Biochemist: The target is a PadR family transcriptional regulator from Ignisphaera aggregans: MARKAKYSWLRNLILAILATGSDIHGYIIYKKIENVVGEKWKPSIGTFYRVLVKLREEGLIECYRQNRRNICRITDKGIDYILSNIASHLPKFIGILSEILSAYKQILNSKKMEMPLEIKVKLNRLIEVLSTENHKKFKNS

The starting antibody Fv, numbered sequentially along each chain, is: VH: QVQLQESGPGLVAPSQSLSITCTVSGFSLTRYDVNWVRQPPGKGLEWLGMIYLGGKTDYNSALKSRLSISKDNSKSQVFLKMNSLHTDDTARYYCAREFLIPMDYWGQGTTVTVSS VL: DIVLTQSPASLSASVGETVTITCRASGNIDDELAWYQQKQGKSPQLLVYYADSLADGVPSRFSGSGSGTQYSLKINSLQPDDFGSYYCQHLGDPPTFGGGTKLEIK

Folding the sequences together gives this model.
């Protein structure tokens, strides 16, 4: 019985990137991952392509070749995977993150330290994502 | 299991044509590209061309006027044809599959000798 | 077309040594490089793809590195089964191969 815990975050991020775009070639997907996780945490290019192979084998993405470049898109099965497997864990993840950030802010304040710029930028991006969706009213959440 | 097997004529006279068949198993030609590569005796590898999973072809520009690659997806076969042979075309000819991961499976190769 | 220059063209080494083979590209190839091993009388086998990723079943004593125009294949603790020829390949359009490096065991 194979476990899929290894690279679970990478699988989810690839699917999310493809779900918010149209057909995207592999280099662009990889650069988007680098922008999200930073140079320190980015996977190797080979690891990235190995994960793409697995996602294609599972039917969560499909890919074709154009001018020797691999272009991929999410399938309906991939969207169902996001809704049933990724989104169902969001309440837990958001809850944990909220508690960690609350504690982190309190510690920084008590030690008279500034929040690092990198963290501020990521938090502002998250706020922007949530504010853009305020054009559509959230249901009783 | 993934396998590729080349089958060719062995000995061919100069000015004649070469036809080699690559028979594949364990994967579909609708999901993988196939490359053709040759290796003259004692020398390095030379890319000849390829057929994309969708059926389009691409060729080594130096050889393009003499090469034709085609396939039959239902028979799991890829075909290489080379015209106007000369002794410099003596080589071992390989087919190799590719998609996302580069040429990860190769055939054993078939030796073609061009000699009078 | 990208030209790949491998060096050395040949080398001899003893079992247990560490060897490094280099591949220089005539222009930036953005890690689009593979390494193949070819044992005498056999077809090539993929060792490394995208500069540093090991193919399935390849022992960890093989490693690839490099960026831009300069790439290397390193073999730690050389084994008798490692001798043969090694080729780098540009993965772009058109795909091109280096001239090869013949590794002989003393």
């Amino acid at each position: 019985m194979a476990r899929k815990a290894k690279y679970s975050w990478l699988r989810n991020l690839i699917l999310a990137i493809l779900a918010t775009g149209s057909d995207i070639h592999g280099y662009i997907i990889y650069k988007k991952i680098e922008n999200v996780v930073g140079e320190k945490w980015k996977p190797s290019i080979g690891t990235f392509y190995r994960v793409l192979v697995k996602l294609r084998e599972e039917g969560l993405i499909e890919c074709y070749r154009q001018n020797r470049r691999n272009i991929c898109r999410i399938t309906d099965k991939g969207i169902d995977y996001i809704l049933s497997n990724i989104a169902s864990h969001l309440p837990k993840f958001i809850g944990i993150l909220s508690e960690i950030l609350s504690a982190y802010k309190q510690i920084l304040n008590s030690k008279k330290m500034e929040m690092p710029l990198e963290i501020k930028v990521k938090l502002n991006r998250l706020i922007e994502v949530l504010s853009t969706e305020n054009h559509k009213k959230f249901k009783n959440s | 299991q993934v396998q590729l097997q080349e089958s060719g004529p062995g000995l061919v006279a100069p000015s004649q044509s070469l036809s080699i068949t690559c028979t594949v198993s364990g994967f579909s030609l609708t999901r993988y590209d196939v490359n053709w590569v040759r290796q003259p005796p004692g020398k390095g590898l030379e890319w000849l061309g390829m057929i994309y999973l969708g059926g389009k072809t691409d060729y080594n520009s130096a050889l393009k006027s003499r090469l034709s690659i085609s396939k039959d997806n239902s028979k799991s076969q890829v075909f290489l044809k080379m015209n106007s042979l000369h002794t410099d075309d003596t080589a071992r000819y390989y087919c190799a599959r590719e998609f996302l991961i580069p040429m990860d499976y190769w055939g054993q190769g078939t030796t073609v000798t061009v000699s009078s | 077309d990208i030209v790949l220059t491998q060096s050395p063209a040949s080398l001899s080494a003893s079992v247990g040594e560490t060897v490094t083979i280099t591949c220089r590209a005539s222009g930036n190839i953005d890690d689009e490089l593979a390494w193949y091993q070819q044992k005498q009388g056999k077809s090539p086998q993929l060792l490394v793809y995208y500069a540093d990723s090991l193919a399935d079943g390849v022992p960890s004593r093989f490693s690839g590195s490099g960026s831009g125009t300069q790439y290397s294949l390193k073999i730690n603790s050389l084994q008798p089964d490692d001798f043969g020829s090694y080729y780098c390949q540009h993965l772009g359009d058109p795909p091109t191969f280096g001239g090869g490096t013949k590794l002989e065991i003393k």

Structural biologist: All structures and binding outcomes here are computed predictions, not measurements.

Biochemist: Is heavy-chain Y52->G + light-chain D31->N worth it? Y52, in CDR-H2, lies against target R65 and R68, and D31, in CDR-L1, touches target I45.

Structural biologist: Probably not. Predicted binding falls sharply, with no reliable pose. Glycine removes a ring that supports two arginines, a likely cost, but the replacements aren't separated. The starting design remains the template, the best so far on which each variant is built.

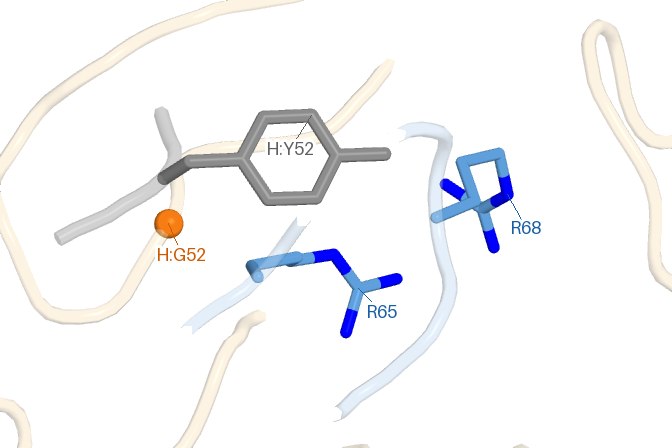
Heavy-chain Y52->G near target R65 and R68, with the old side chain gray, the new one orange and target residues blue. In every panel, a dashed line is a polar contact in that particular model; a bond that most other predictions lack is treated as absent in the text.

Biochemist: Light-chain L54, in CDR-L2, hydrogen-bonds to target R50 through its backbone. How does L54->D compare with the template?

Structural biologist: It is predicted to bind comparably, so the template stays. The hydrogen bond persists, as suits a backbone contact, and heavy-chain I101 picks up target Y49. The new carboxylate finds no partner.

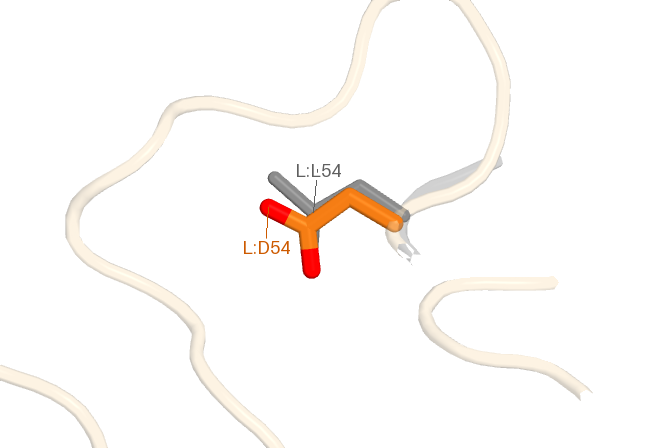
Light-chain L54->D, with no target residue close enough to be drawn.

Biochemist: Would heavy-chain L100->D outcompete the template? This CDR-H3 leucine nestles among target Y49, L52, V53 and N70.

Structural biologist: No, it is predicted to lose badly, and no convincing complex emerges. That pocket, between a helix and a strand, is largely nonpolar, so aspartate would probably shed its water with little in return.

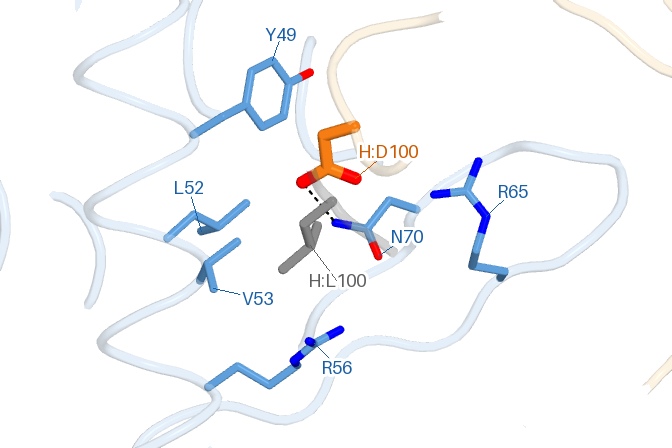
Heavy-chain L100->D amid target Y49, L52, V53, R56, R65 and N70.

Biochemist: What's your estimate for heavy-chain D33->A, in CDR-H1? The aspartate forms a salt bridge with target R65.

Structural biologist: It greatly weakens binding, by this estimate, and leaves the pose uncertain. Alanine offers neither charge nor hydrogen bonds, so the arginine presumably loses an important partner.

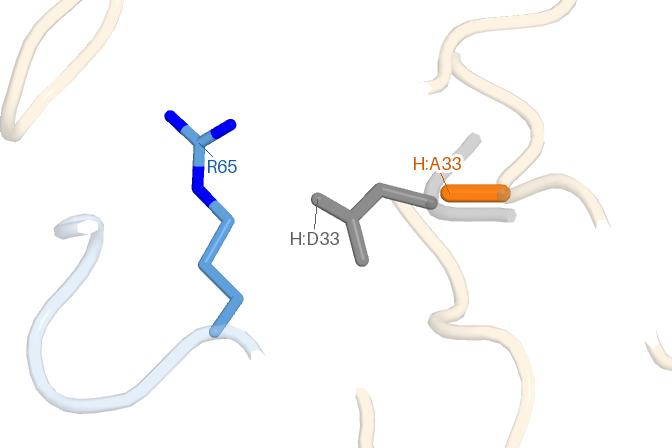
Heavy-chain D33->A beside target R65.

Biochemist: I'm thinking about light-chain S53->Y. This CDR-L2 serine rests on target G46 and hydrogen-bonds to its backbone. Worth it?

Structural biologist: Probably not; binding is predicted to fall, and the model can't place the antibody reliably. Glycine lets a partner come very close to the target helix, which may leave too little room for a ring.

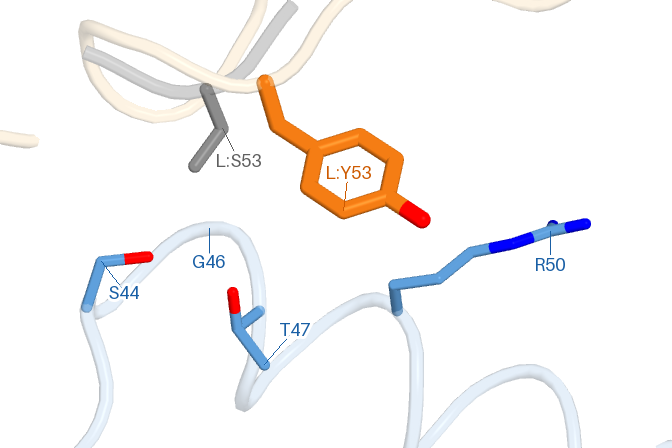
Light-chain S53->Y near target S44, G46, T47 and R50.

Biochemist: How does heavy-chain E98->Y + light-chain S53->G compare? E98, in CDR-H3, has salt bridges to target R65 and R68, and S53 is that same serine.

Structural biologist: Predicted binding is about the same, and the template is kept. Y98 only grazes target R65, and G53 hardly reaches target G46. Light-chain D31 also loses target I45, while light-chain Y49 and G92 lose hydrogen bonds to target R50 and R68. The contacts don't explain why so many losses cost so little.

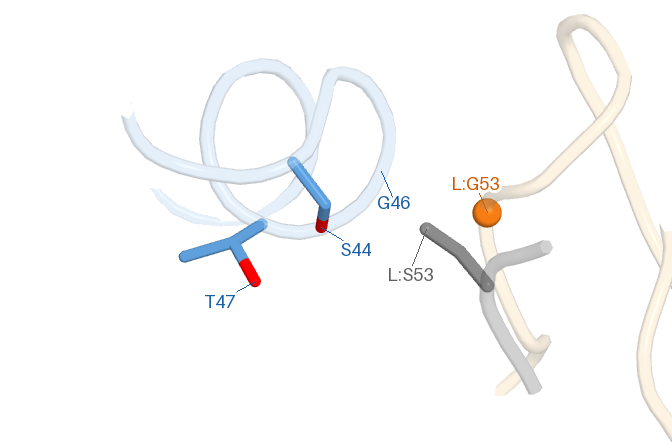
Light-chain S53->G near target S44, G46 and T47.

Biochemist: Would heavy-chain I101->L outcompete the template? The isoleucine, in CDR-H3, touches only target V53.

Structural biologist: Yes, by a wide predicted margin, and it becomes the template. Leucine reaches both Y49 and V53 on the target helix. Light-chain Y50 gains contact with target G46, although light-chain S53 loses its hydrogen bond there. Moving the branch one carbon outward probably fits this nonpolar surface better.

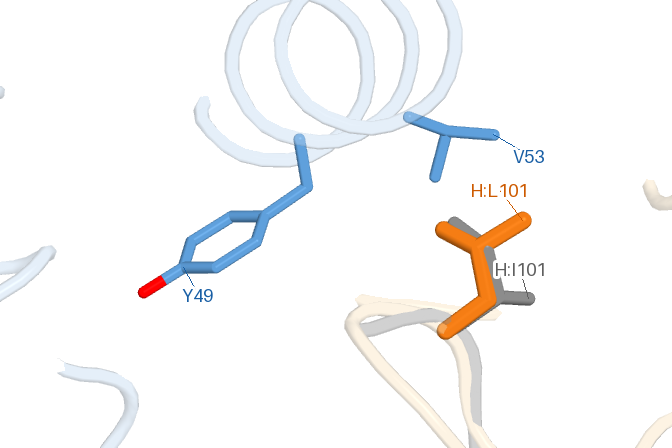
Heavy-chain I101->L against target Y49 and V53.

Biochemist: Does heavy-chain M50->Q + light-chain Y50->I strengthen, weaken or preserve binding? M50, in CDR-H2, lies against target R68, and Y50, in CDR-L2, covers target I45, G46 and Y49.

Structural biologist: It weakens predicted binding severely, with no trustworthy pose. Glutamine is more polar than methionine, and isoleucine lacks the broad face tyrosine lays on the helix. Either could be responsible.

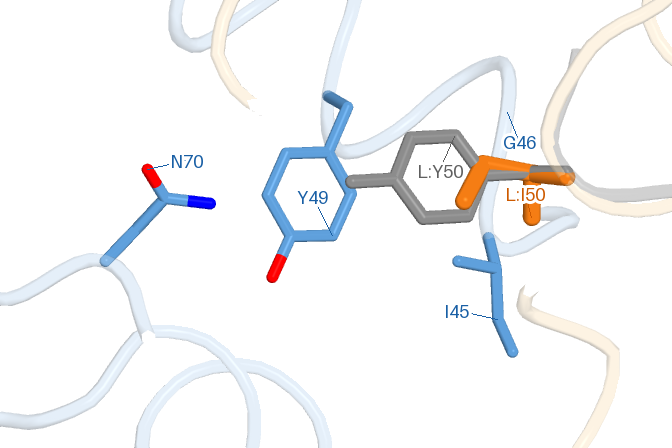
Light-chain Y50->I, laid onto the template's pose, near target I45, G46, Y49 and N70.

Biochemist: Is heavy-chain F99->Q + L100->W worth trying? F99, in CDR-H3, contacts target R56, C63, Y64 and R65, and L100 occupies the pocket beside it.

Structural biologist: Probably not. A large drop is predicted, and the docking is unresolved. Glutamine gives up nonpolar surface and tryptophan may overfill the pocket, but this pair alone can't apportion the loss.

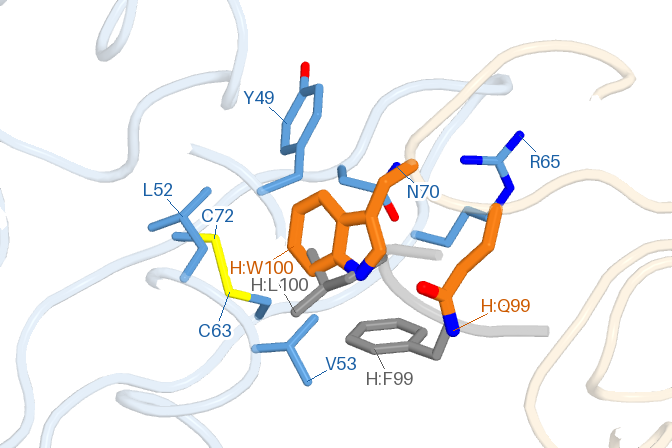
Heavy-chain F99->Q + L100->W among target Y49, L52, V53, C63, R65, N70 and C72.

Biochemist: How does heavy-chain L101->F + light-chain D93->Y fare against the template? L101 sits on target Y49 and V53, and D93, in CDR-L3, leans on target R68.

Structural biologist: It is predicted to bind far worse, without a dependable pose. Both replacements add an aromatic ring, so crowding at either site is plausible.

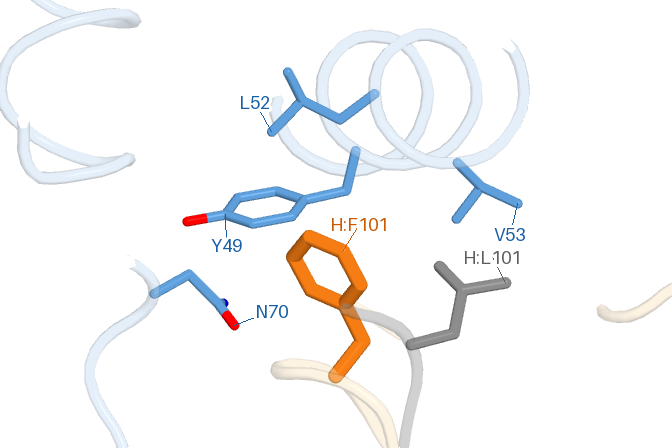
Heavy-chain L101->F, laid onto the template's pose, near target Y49, L52, V53 and N70.

Biochemist: Would heavy-chain R31->T beat the template? This CDR-H1 arginine lies against target R56, despite their like charges, and hydrogen-bonds to it through the backbone.

Structural biologist: No, it is expected to lose heavily, and its placement is uncertain. Removing a like charge sounds helpful, but arginines can stack together. Threonine may lose that packing or disturb the loop's backbone.

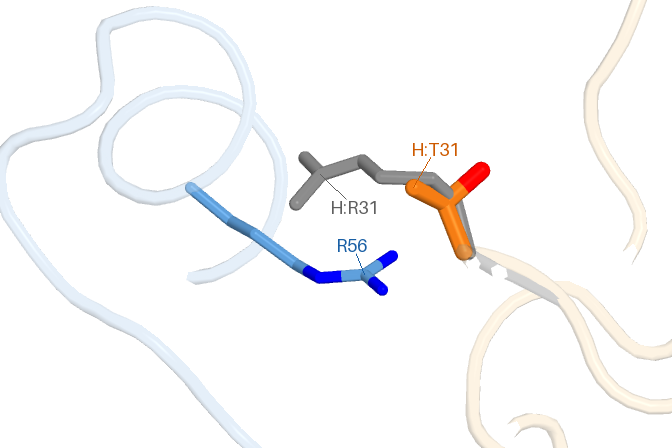
Heavy-chain R31->T, laid onto the template's pose, beside target R56.

Biochemist: What's your estimate for heavy-chain L100->W alone, replacing the leucine among target Y49, L52, V53 and N70?

Structural biologist: Much weaker binding, by this estimate, again without a credible complex. So tryptophan alone could account for the earlier pair's loss, leaving F99->Q unjudged. Taken with aspartate, it suggests that the pocket selects for size as well as nonpolar character.

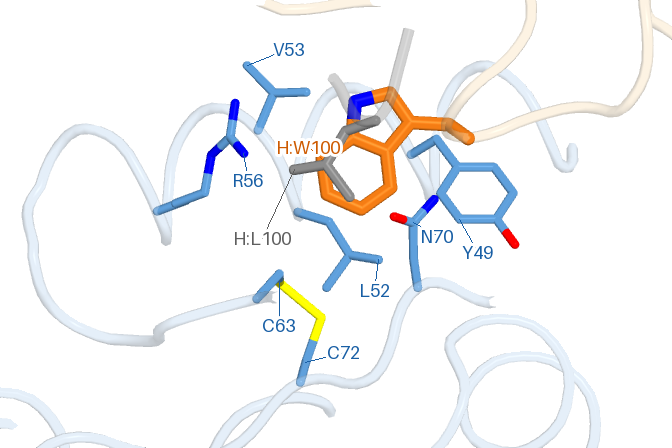
Heavy-chain L100->W amid target Y49, L52, V53, R56, C63, N70 and C72.

Biochemist: Is heavy-chain D33->W worthwhile, in place of the aspartate paired with target R65?

Structural biologist: Probably not; predicted binding drops steeply, and no pose is well supported. An indole can stack on arginine, but apparently doesn't compensate here. With both a small and a large neutral residue faring poorly, the lost salt bridge is the simplest explanation.

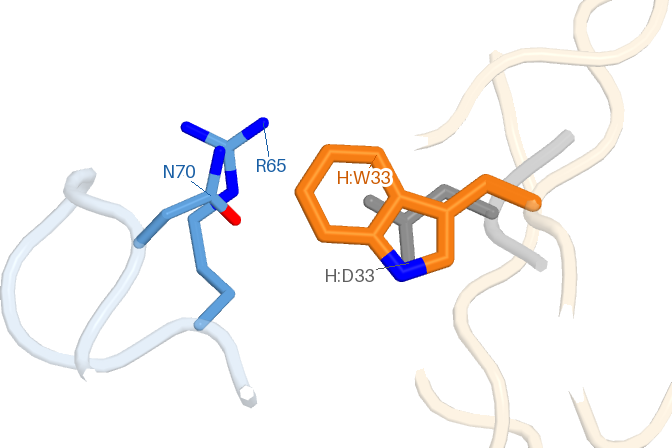
Heavy-chain D33->W near target R65 and N70.

Biochemist: How does light-chain D93->N compare with the template? The aspartate touches target R68 without forming a salt bridge.

Structural biologist: It is predicted to bind better and is the new template. Asparagine keeps R68 and adds packing and a hydrogen bond with N67 in the same target loop, though heavy-chain F99 loses target R65. An amide can donate hydrogen bonds as well as accept them, which may suit this loop better than a charge.

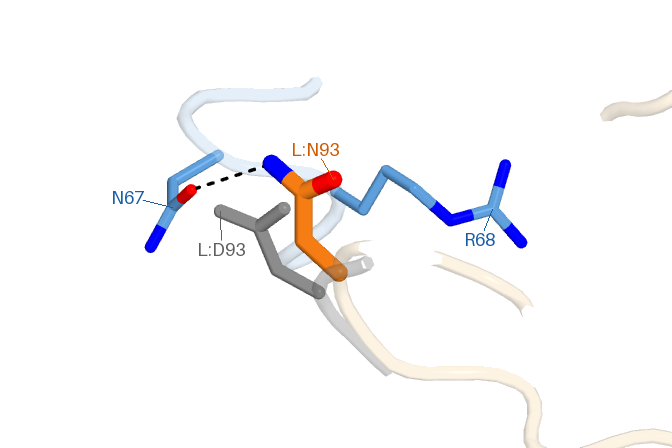
Light-chain D93->N beside target N67 and R68.

Biochemist: Would heavy-chain F99->L + light-chain D30->R outcompete that template? F99 now contacts target R56, C63 and Y64, while D30, in CDR-L1, only brushes target I45.

Structural biologist: Yes, plausibly; predicted binding improves, and both replacements are carried forward. L99 keeps those contacts and reaches target R65, while R30 stays peripheral. On the heavy chain, D33 adds packing against target R65, N35 hydrogen-bonds to target R68, and L53 meets target Y64. The smaller leucine may let the loops settle closer, but neither replacement is tested alone.

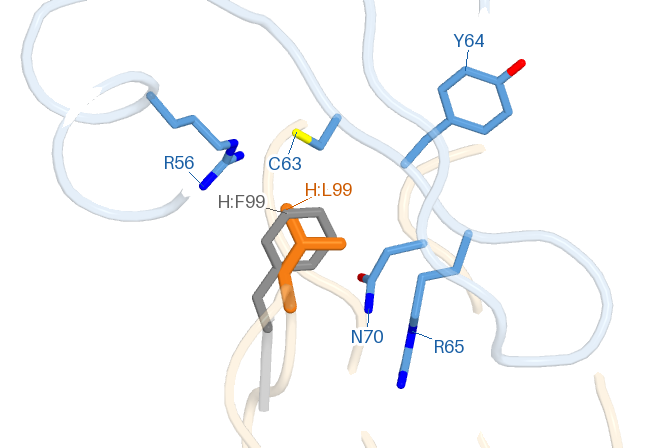
Heavy-chain F99->L among target R56, C63, Y64, R65 and N70.

Biochemist: Does heavy-chain L100->N strengthen, weaken or preserve binding? The leucine now touches target Y49, L52, V53, C63 and N70, with a backbone hydrogen bond to N70.

Structural biologist: It weakens it greatly, by this estimate, and the model finds no secure pose. Asparagine is uncharged and near leucine in size, which suggests that polarity itself is unwelcome in this pocket.

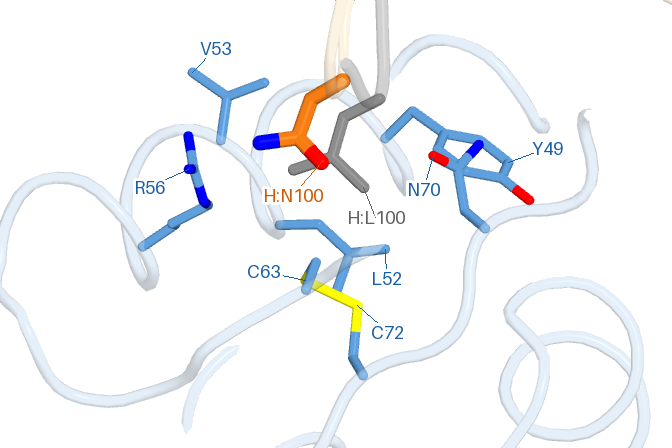
Heavy-chain L100->N, laid onto the template's pose, amid target Y49, L52, V53, R56, C63, N70 and C72.

Biochemist: Which design is best overall?

Structural biologist: The one with heavy-chain F99->L + I101->L and light-chain D30->R + D93->N. It is predicted to bind far better than the start, with a confidently modelled interface.

Its sequence is: VH: QVQLQESGPGLVAPSQSLSITCTVSGFSLTRYDVNWVRQPPGKGLEWLGMIYLGGKTDYNSALKSRLSISKDNSKSQVFLKMNSLHTDDTARYYCARELLLPMDYWGQGTTVTVSS VL: DIVLTQSPASLSASVGETVTITCRASGNIRDELAWYQQKQGKSPQLLVYYADSLADGVPSRFSGSGSGTQYSLKINSLQPDDFGSYYCQHLGNPPTFGGGTKLEIK

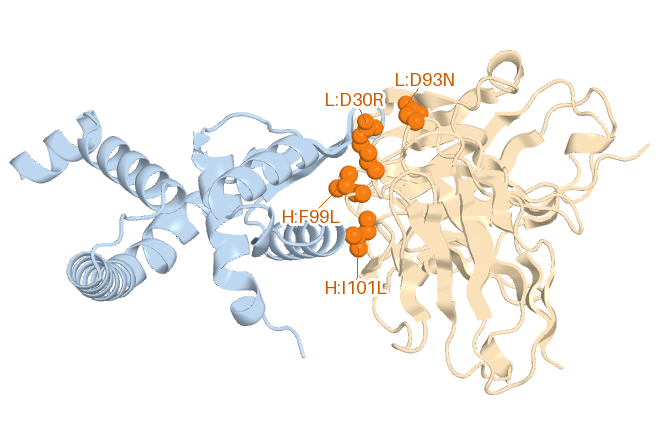
The whole final complex, with the target pale blue, the binder pale orange and side chains that differ from the start as orange spheres.

Biochemist: So what does this target want from a binder?

Structural biologist: The predictions favor medium-sized nonpolar side chains in CDR-H3. Heavy-chain L100 fills the pocket at target Y49, L52 and V53, L101 covers the helix beside it, and L99 lies along the strand from target C63 to R65.

Around that core, they favor heavy-chain D33 paired with target R65, heavy-chain R31 against target R56, and a neutral amide at light-chain 93 for target N67. Heavy-chain M50 and Y52 against target R68, and light-chain Y50 on the helix, look worth keeping, though they were changed only in pairs. The salt bridges of heavy-chain E98 seem more negotiable, also on paired evidence.

They disfavor polar, charged or oversized residues at heavy-chain 100, losing the acid at heavy-chain 33, and a bulky ring at light-chain 53, where target G46 appears to leave room only for something small.